Antibody substitutions against a Roadblock/LAMTOR2 domain-containing protein

The target, a Roadblock/LAMTOR2 domain-containing protein from a Patescibacteria bacterium (possibly one domain of it; residues unprefixed): MNQEAKEKKEKFQKIILSIITELIEPKKICVIVLANGRYVGIKTTEKDEEKLLKDGLFNNIKKTIVDISNKIYGKGTVTINLRGTF

The starting antibody Fv (heavy chain H:, light chain L:, each numbered sequentially): VH: EVKLVESGGGLVKLGGSLKLSCAASGFNFNKYGFSWVRQTPEKRLELVAAITLYSNTIYYPDTVKGLFTISRDNAKNTLYLQMSRLKSEDTALYYCTRRQNKENIFIYTAYWGQGTSVTVSS VL: DIVLTQSTSSLSASLGDRVTITCRASQDIIEFLSWYQQRPDGTVKLLIYYGSRLHSGVPSRFSGSGSGTDYSLTITNLEQEDIATYFCQQSEPAFRFTFGGGTKLEIK

The predicted pose of the binder on its target:
Amino acid sequence: MNQEAKEKKEKFQKIILSIITELIEPKKICVIVLANGRYVGIKTTEKDEEKLLKDGLFNNIKKTIVDISNKIYGKGTVTINLRGTF
Amino acid sequence: EVKLVESGGGLVKLGGSLKLSCAASGFNFNKYGFSWVRQTPEKRLELVAAITLYSNTIYYPDTVKGLFTISRDNAKNTLYLQMSRLKSEDTALYYCTRRQNKENIFIYTAYWGQGTSVTVSS
Amino acid sequence: DIVLTQSTSSLSASLGDRVTITCRASQDIIEFLSWYQQRPDGTVKLLIYYGSRLHSGVPSRFSGSGSGTDYSLTITNLEQEDIATYFCQQSEPAFRFTFGGGTKLEIK
């Protein structure tokens, strides 16, 4: 992985983490970015996953993540999944 | 209509304390995070503190960490900034700003109050 | 922290002119840049976010562009109400916003 790609990945992960932290303040969270920004996996606790899914919040977060991925990596299909719970 | 109204500014002596308030109306206060941004006499804008919708404290720059405390009272729709051990460099116009909400996640702030002036004198 | 530099601190132009205000970031901010207008009375309004998106209610004569470290705000057909100071601001990562030094626009 070249330095530019590593920097893009780390920046994208930090931004996603910052957004989620501001919105729900998770006890434990892991954000994984793969496929040059085309895949985002999010893993958190059961309670925090419930916060994410309440009131359509996760759908709004997904829209924002797609927008950010397009800015960093160019337009493309982005898959965003919850990866189970801790 | 989104409204943010700051108050509590004034003249304060070196080493003194002051508590700023920001009264919010026109939206559901509980759905948003908030920030205090100050403008120095040199016209520089600086983020002073930020708070999430679930937490009382998120970010302080090193210059005010341990001296300023951001807090919120969701029942009163009010944001606060407690300032302690004030220094001359804390003289500024202090703005209350609304950050993001659960329905519309923004990485910027669209809504600012009018500001409240703080002057620290010897 | 990410430093934003607005190399022009003051700018004079005539009504109807086109002006461009620049903002350079100390590192790649991936278009997470916003532009604010501060009027002489101190009121602050968001103009542009995500580098180029026009905030609701902002006249289309305002536009934003740029990528990487180099960004600009363009105002066409200058009007009297455009007398203001314009600040860029970056939001990467959240909670550590930094601002440019501002560009004061005067209309002669």

All structures and binding effects described here were computed, not measured.

1. The first candidate had proline in place of H:Gly33 and tyrosine in place of L:Arg53, and predicted binding was essentially unchanged. Position 33, in CDR-H1, only grazed Glu22 either way. In CDR-L2, the arginine had formed a salt bridge with Asp67 but lay near the like-charged Lys71. Tyrosine made no lasting contact, so perhaps an attraction and a repulsion disappeared together.

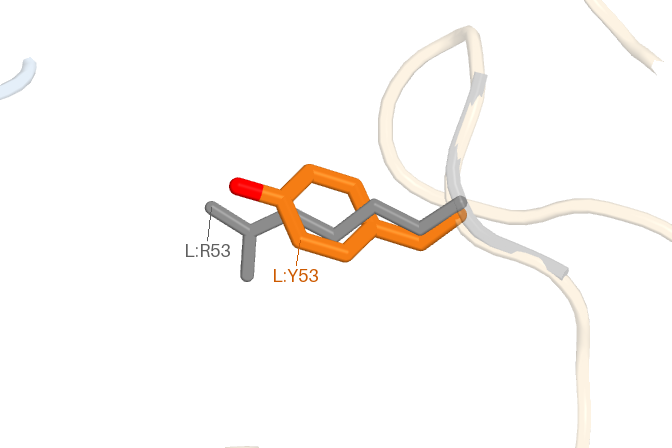
Tyrosine (orange) in place of L:Arg53 (gray), with the old binder overlaid on the new pose and no target residue, blue in other close-ups, near enough to draw. These views use one predicted model apiece and draw its polar contacts as dashes; the text counts only contacts that most of the models share.

2. Aspartate in place of H:Gly33, with proline in place of L:Phe95, was predicted to destabilize the complex severely. Both original residues had bordered Glu22, and the candidate could not be placed reliably. Aspartate may have repelled that glutamate, or proline may have distorted CDR-L3.

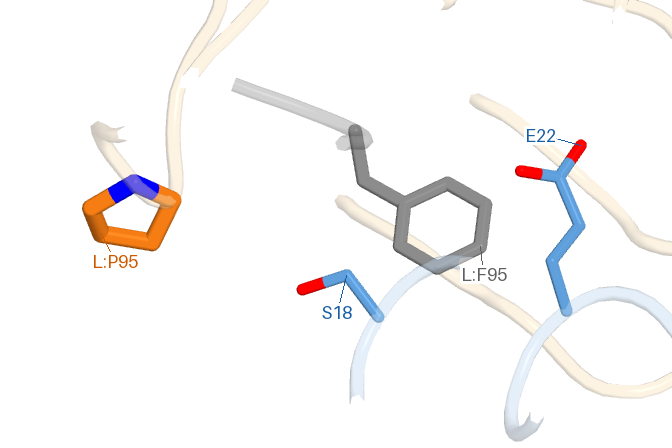
Proline in place of L:Phe95, overlaid on the earlier pose with Ser18 and Glu22.

3. Tyrosine in place of L:Phe95 left predicted binding about the same. The ring's contact with Glu22 faded, while H:Lys102 gained a salt bridge with Asp55. The starting sequence remained the working design.

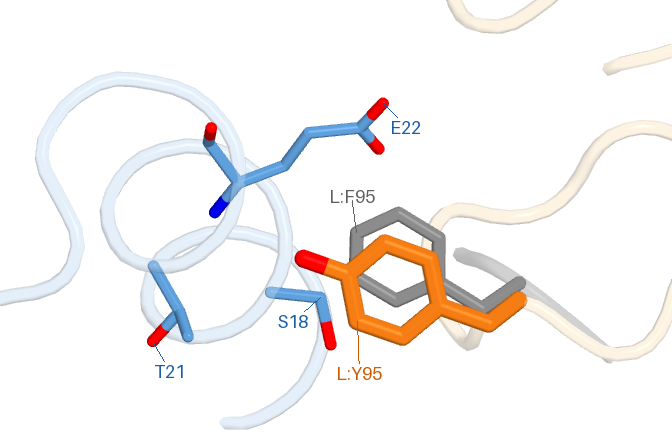
Tyrosine in place of L:Phe95, with Ser18, Thr21 and Glu22.

4. Valine in place of H:Ile105, in CDR-H3, made little difference to predicted binding. Like isoleucine, it nestled against Leu23, Asn60 and Ile61, and it also reached Thr64, although L:Glu92 lost touch with Ile15. This largely hydrophobic patch seemed to accept either branched side chain.

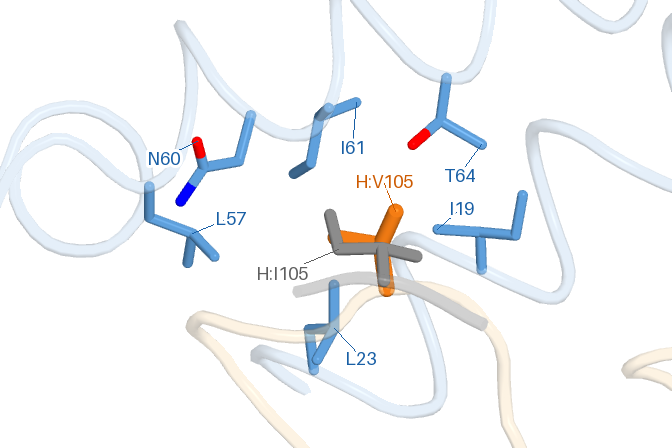
Valine in place of H:Ile105, with Ile19, Leu23, Leu57, Asn60, Ile61 and Thr64.

5. With glutamine in place of L:Phe95, predicted binding was stronger, and this became the working design. Glutamine gave up the contact with Glu22 and found no stable partner, while H:Tyr54 gained a hydrogen bond to the Leu23 backbone. The local contacts did not explain the gain, though a flexible polar residue may suit this polar edge better than a ring.

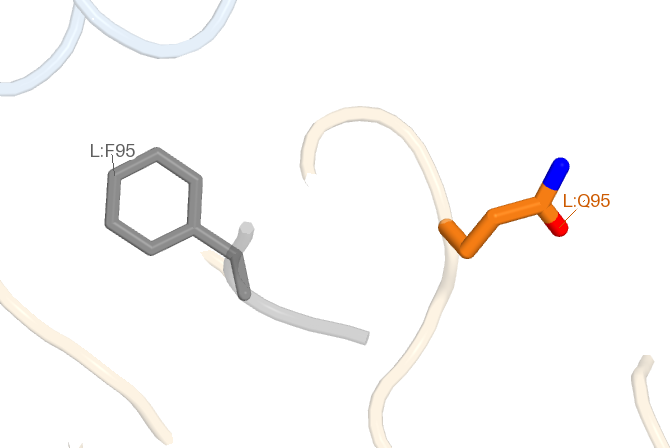
Glutamine in place of L:Phe95, with the old binder overlaid on the new pose and no target residue near enough to draw.

6. Next came glutamate in place of H:Gln100 and lysine in place of L:Glu92, and predicted binding was far weaker. No dependable pose emerged. The CDR-H3 glutamine had brushed Glu22 and Leu23, while the CDR-L3 glutamate had paired with Lys11 and touched Ile15. Each substitution plausibly brought like charges together, but their effects could not be separated.

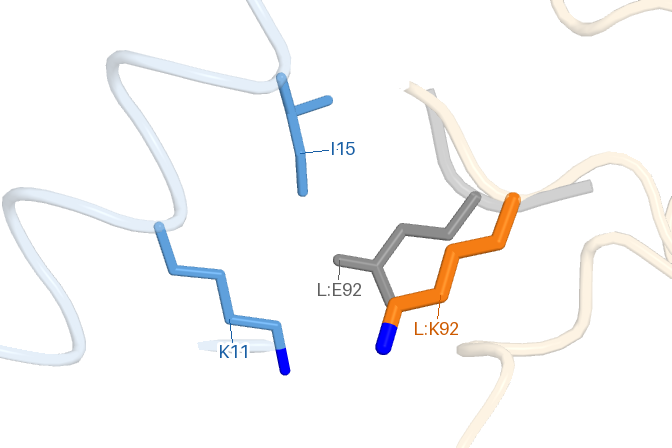
Lysine in place of L:Glu92, with Lys11 and Ile15.

7. Arginine in place of H:Asn56, in CDR-H2, had no clear effect on predicted binding. It turned a marginal contact with the loop residue Glu25 into close packing and a salt bridge. The cost of desolvating and ordering arginine may have cancelled that attraction.

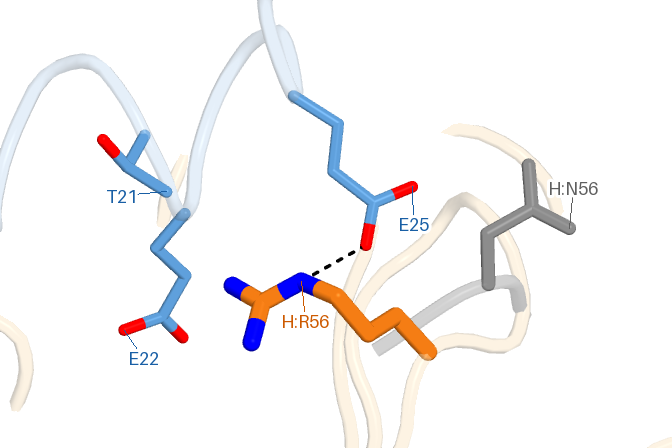
Arginine in place of H:Asn56, with Thr21, Glu22 and Glu25.

8. Leucine in place of H:Thr52, together with lysine in place of H:Tyr54, was predicted to stabilize the complex, and both entered the working design. Leucine gave up threonine's hydrogen bond to Glu25 but lay across Thr21, Glu22 and Glu25. Lysine traded tyrosine's bond to the Leu23 backbone for bonds to the Ile24 and Glu25 backbones and a salt bridge with Asp48, despite nearby Lys51.

H:Leu53 also engaged Ile24 and Glu25, while L:Ile30 lost Lys71 and L:Phe32 lost Ile15. CDR-H2 apparently fitted the target loop better, though neither substitution could claim the credit alone.

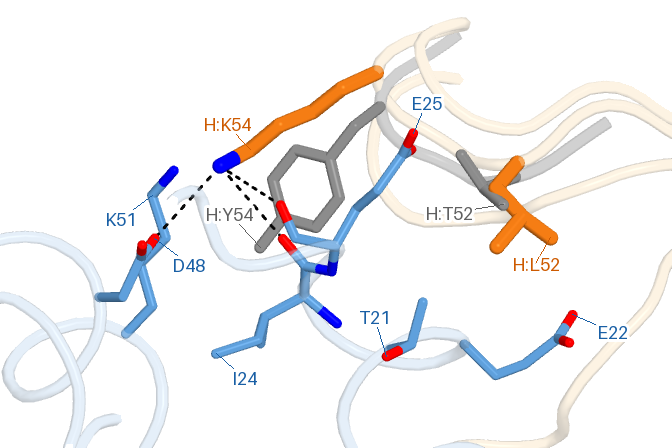
Leucine in place of H:Thr52 and lysine in place of H:Tyr54, with the old binder overlaid on the new pose beside Thr21, Glu22, Ile24, Glu25, Asp48 and Lys51.

9. Arginine in place of H:Asn56, now on this new background, again left predicted binding level. It kept asparagine's backbone hydrogen bond to Glu25, added a bond to that residue's backbone and reached Lys27. Meanwhile, H:Lys54 lost its salt bridge and its bonds to the target backbone, suggesting an exchange of contacts without net benefit.

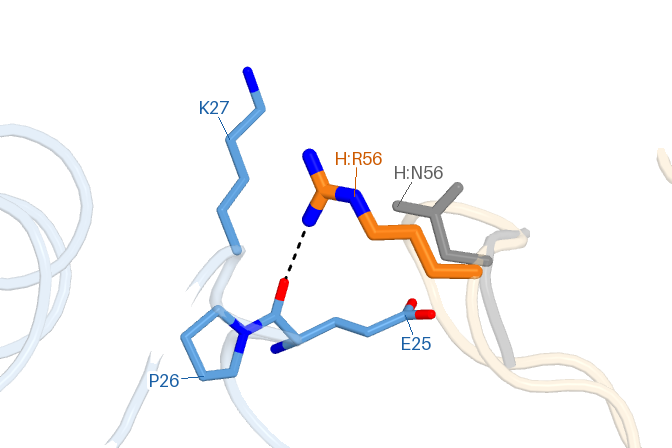
Arginine in place of H:Asn56, with Glu25, Pro26 and Lys27.

10. Isoleucine in place of L:Pro93 strengthened predicted binding and was carried forward. Proline had touched Ile15 and Ile19, whereas isoleucine lay along Lys14, Ile15 and Ser18, its branched hydrocarbon perhaps covering that helix face better. L:Phe32 regained Ile15, L:Tyr50 hydrogen-bonded to Asp67 and H:Thr57 met Glu25, although some heavy-chain packing against Glu22 and Leu23 was lost.

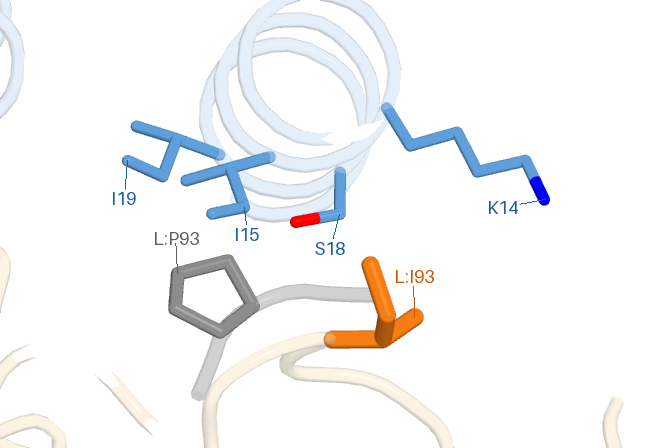
Isoleucine in place of L:Pro93, with Lys14, Ile15, Ser18 and Ile19.

11. A candidate with lysine in place of H:Ile105 and glutamate in place of L:Gln95 had much weaker predicted binding. Lysine abandoned Leu23, Asn60 and Ile61 and only skimmed Thr64. In the working design, L:Gln95 now hydrogen-bonded to Glu22 and the Ser18 backbone, and glutamate lost both bonds. A charge probably suited the hydrophobic patch poorly, and an acid may have been unwelcome beside Glu22.

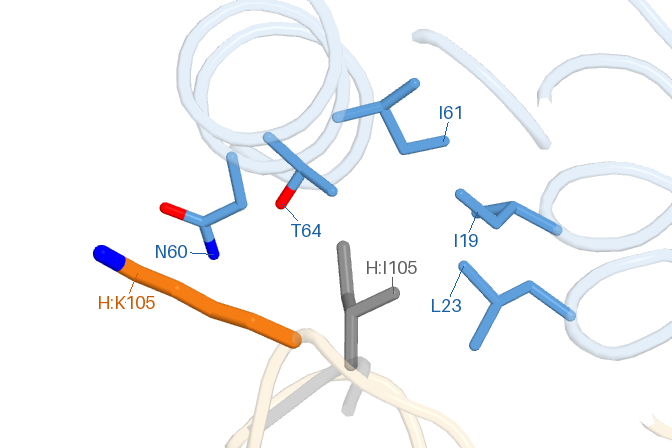
Lysine in place of H:Ile105, with Ile19, Leu23, Asn60, Ile61 and Thr64.

12. Leucine in place of L:Glu92 produced no appreciable change in predicted binding. The salt bridge with Lys11 vanished, but leucine rested against Lys11 and Ile15, and H:Ile105 reached Ile19. Nonpolar contact apparently could stand in for this charge pair.

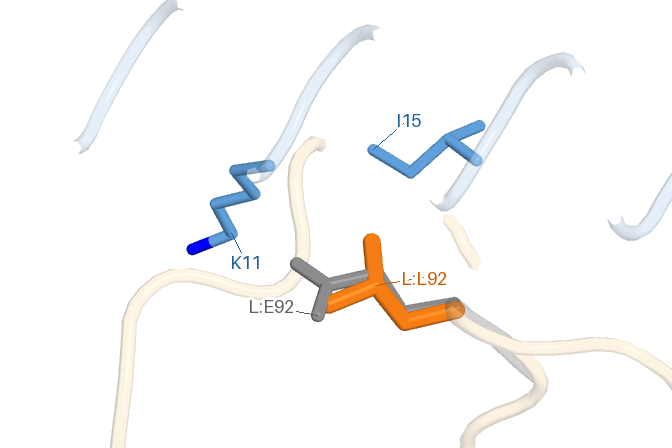
Leucine in place of L:Glu92, with Lys11 and Ile15.

13. Tyrosine in place of H:Phe106 and phenylalanine in place of L:Gln95 were together predicted to destabilize the complex. The CDR-H3 tyrosine kept the contact with Thr64 and added a hydrogen bond to Asp67. Phenylalanine lost glutamine's hydrogen bonds and sat only loosely by Ser18, Thr21 and Glu22, while H:Lys54 again shed polar contacts. Given candidate 5, position 95 was the likelier cause.

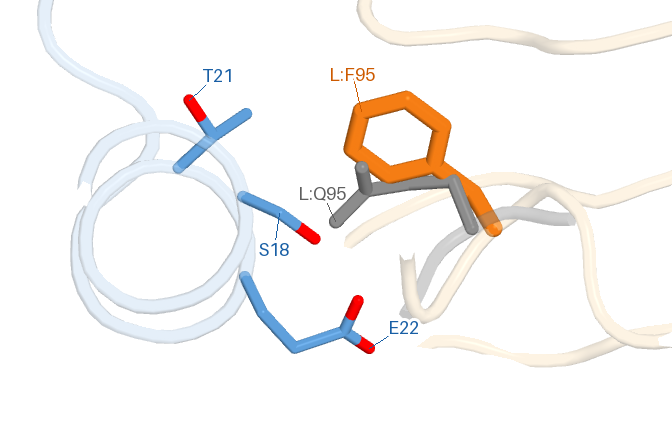
Phenylalanine in place of L:Gln95, with Ser18, Thr21 and Glu22.

14. With lysine in place of H:Ile105 and glutamine in place of L:Glu31, predicted binding was weaker. Lysine again left the Leu23 patch for Thr64, with which H:Phe106 lost contact. In CDR-L1, glutamine still touched Lys71 but could not form glutamate's salt bridge. Either loss could have mattered.

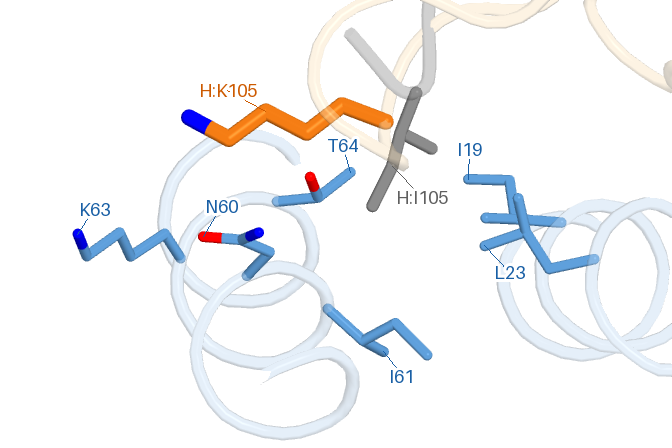
Lysine in place of H:Ile105, with Ile19, Leu23, Asn60, Ile61, Lys63 and Thr64.

15. Glutamine in place of H:Arg99, combined with valine in place of L:Glu31, was predicted to destabilize the complex greatly. The original residues had formed salt bridges with Glu22 and Lys71, respectively, and the candidate had no trustworthy pose. Removing both charges may have loosened the hold of both chains.

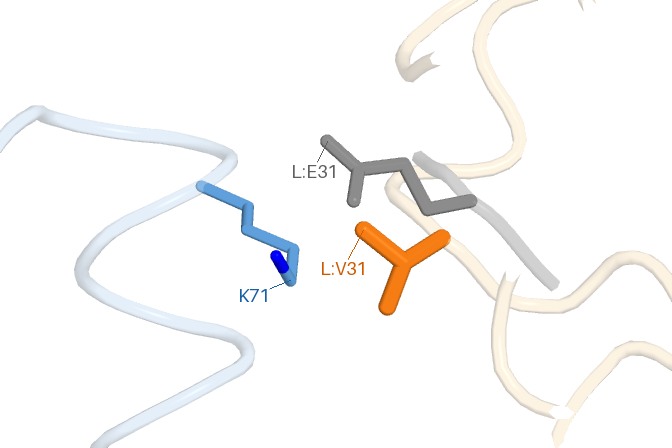
Valine in place of L:Glu31, overlaid on the earlier pose with Lys71.

16. Lysine in place of H:Arg99 weakened predicted binding. The salt bridge from CDR-H3 to Glu22 survived, but H:Lys54 lost its links to Asp48 and the target backbone. Positive charge alone was apparently insufficient, and arginine's reach and flat guanidinium group may have fitted better.

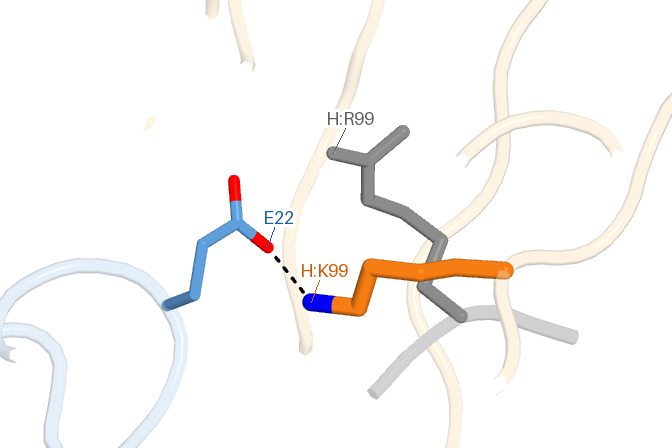
Lysine in place of H:Arg99, with Glu22.

17. Isoleucine in place of H:Lys54 left predicted binding much as it was. It retained the backbone hydrogen bond and packing with Glu25, while shedding lysine's side-chain bonds, its Asp48 salt bridge and its possible repulsion with Lys51. Those interactions seemed to offer little net benefit, hinting that leucine had mattered more in candidate 8.

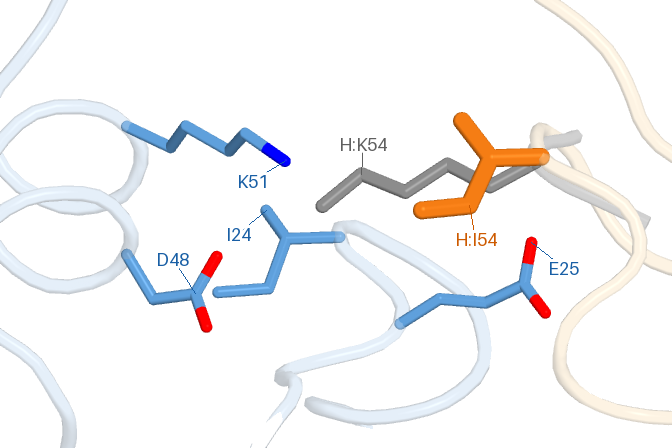
Isoleucine in place of H:Lys54, with Ile24, Glu25, Asp48 and Lys51.

The best design overall was candidate 10, carrying H:Leu52, H:Lys54, L:Ile93 and L:Gln95. Its interface was modelled with confidence, and its predicted binding was far stronger than that of the starting antibody.

Its sequence: VH: EVKLVESGGGLVKLGGSLKLSCAASGFNFNKYGFSWVRQTPEKRLELVAAILLKSNTIYYPDTVKGLFTISRDNAKNTLYLQMSRLKSEDTALYYCTRRQNKENIFIYTAYWGQGTSVTVSS VL: DIVLTQSTSSLSASLGDRVTITCRASQDIIEFLSWYQQRPDGTVKLLIYYGSRLHSGVPSRFSGSGSGTDYSLTITNLEQEDIATYFCQQSEIAQRFTFGGGTKLEIK

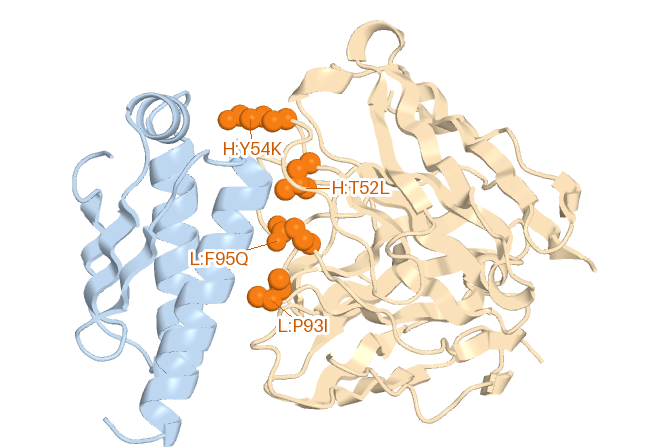
The final complex, with the target pale blue, the binder pale orange and side chains that differ from the start as orange spheres.

For this target, the predictions favored branched hydrophobic side chains against the helices: isoleucine at L:93 along Lys14, Ile15 and Ser18, and isoleucine or valine at H:105 against Leu23 and Ile61. L:Ile30 and L:Phe32 covered Ile15, Ile68 and Ile72. Near Glu22, the preferred partners were arginine at H:99 and neutral, polar glutamine at L:95. CDR-H2 held Glu25 through backbone hydrogen bonds and packing, with leucine at H:52 and either lysine or isoleucine at H:54.

Salt bridges were unequal. The one from L:Glu92 was replaceable, and a new one from H:56 brought no predicted gain, whereas both candidates lacking L:Glu31, the partner of Lys71, fared worse. The predictions argued against shortening H:Arg99 to lysine. On evidence from paired substitutions only, they also argued against removing L:Glu31, placing acids near Glu22, facing Lys11 with lysine, or putting a charge into the Leu23 patch.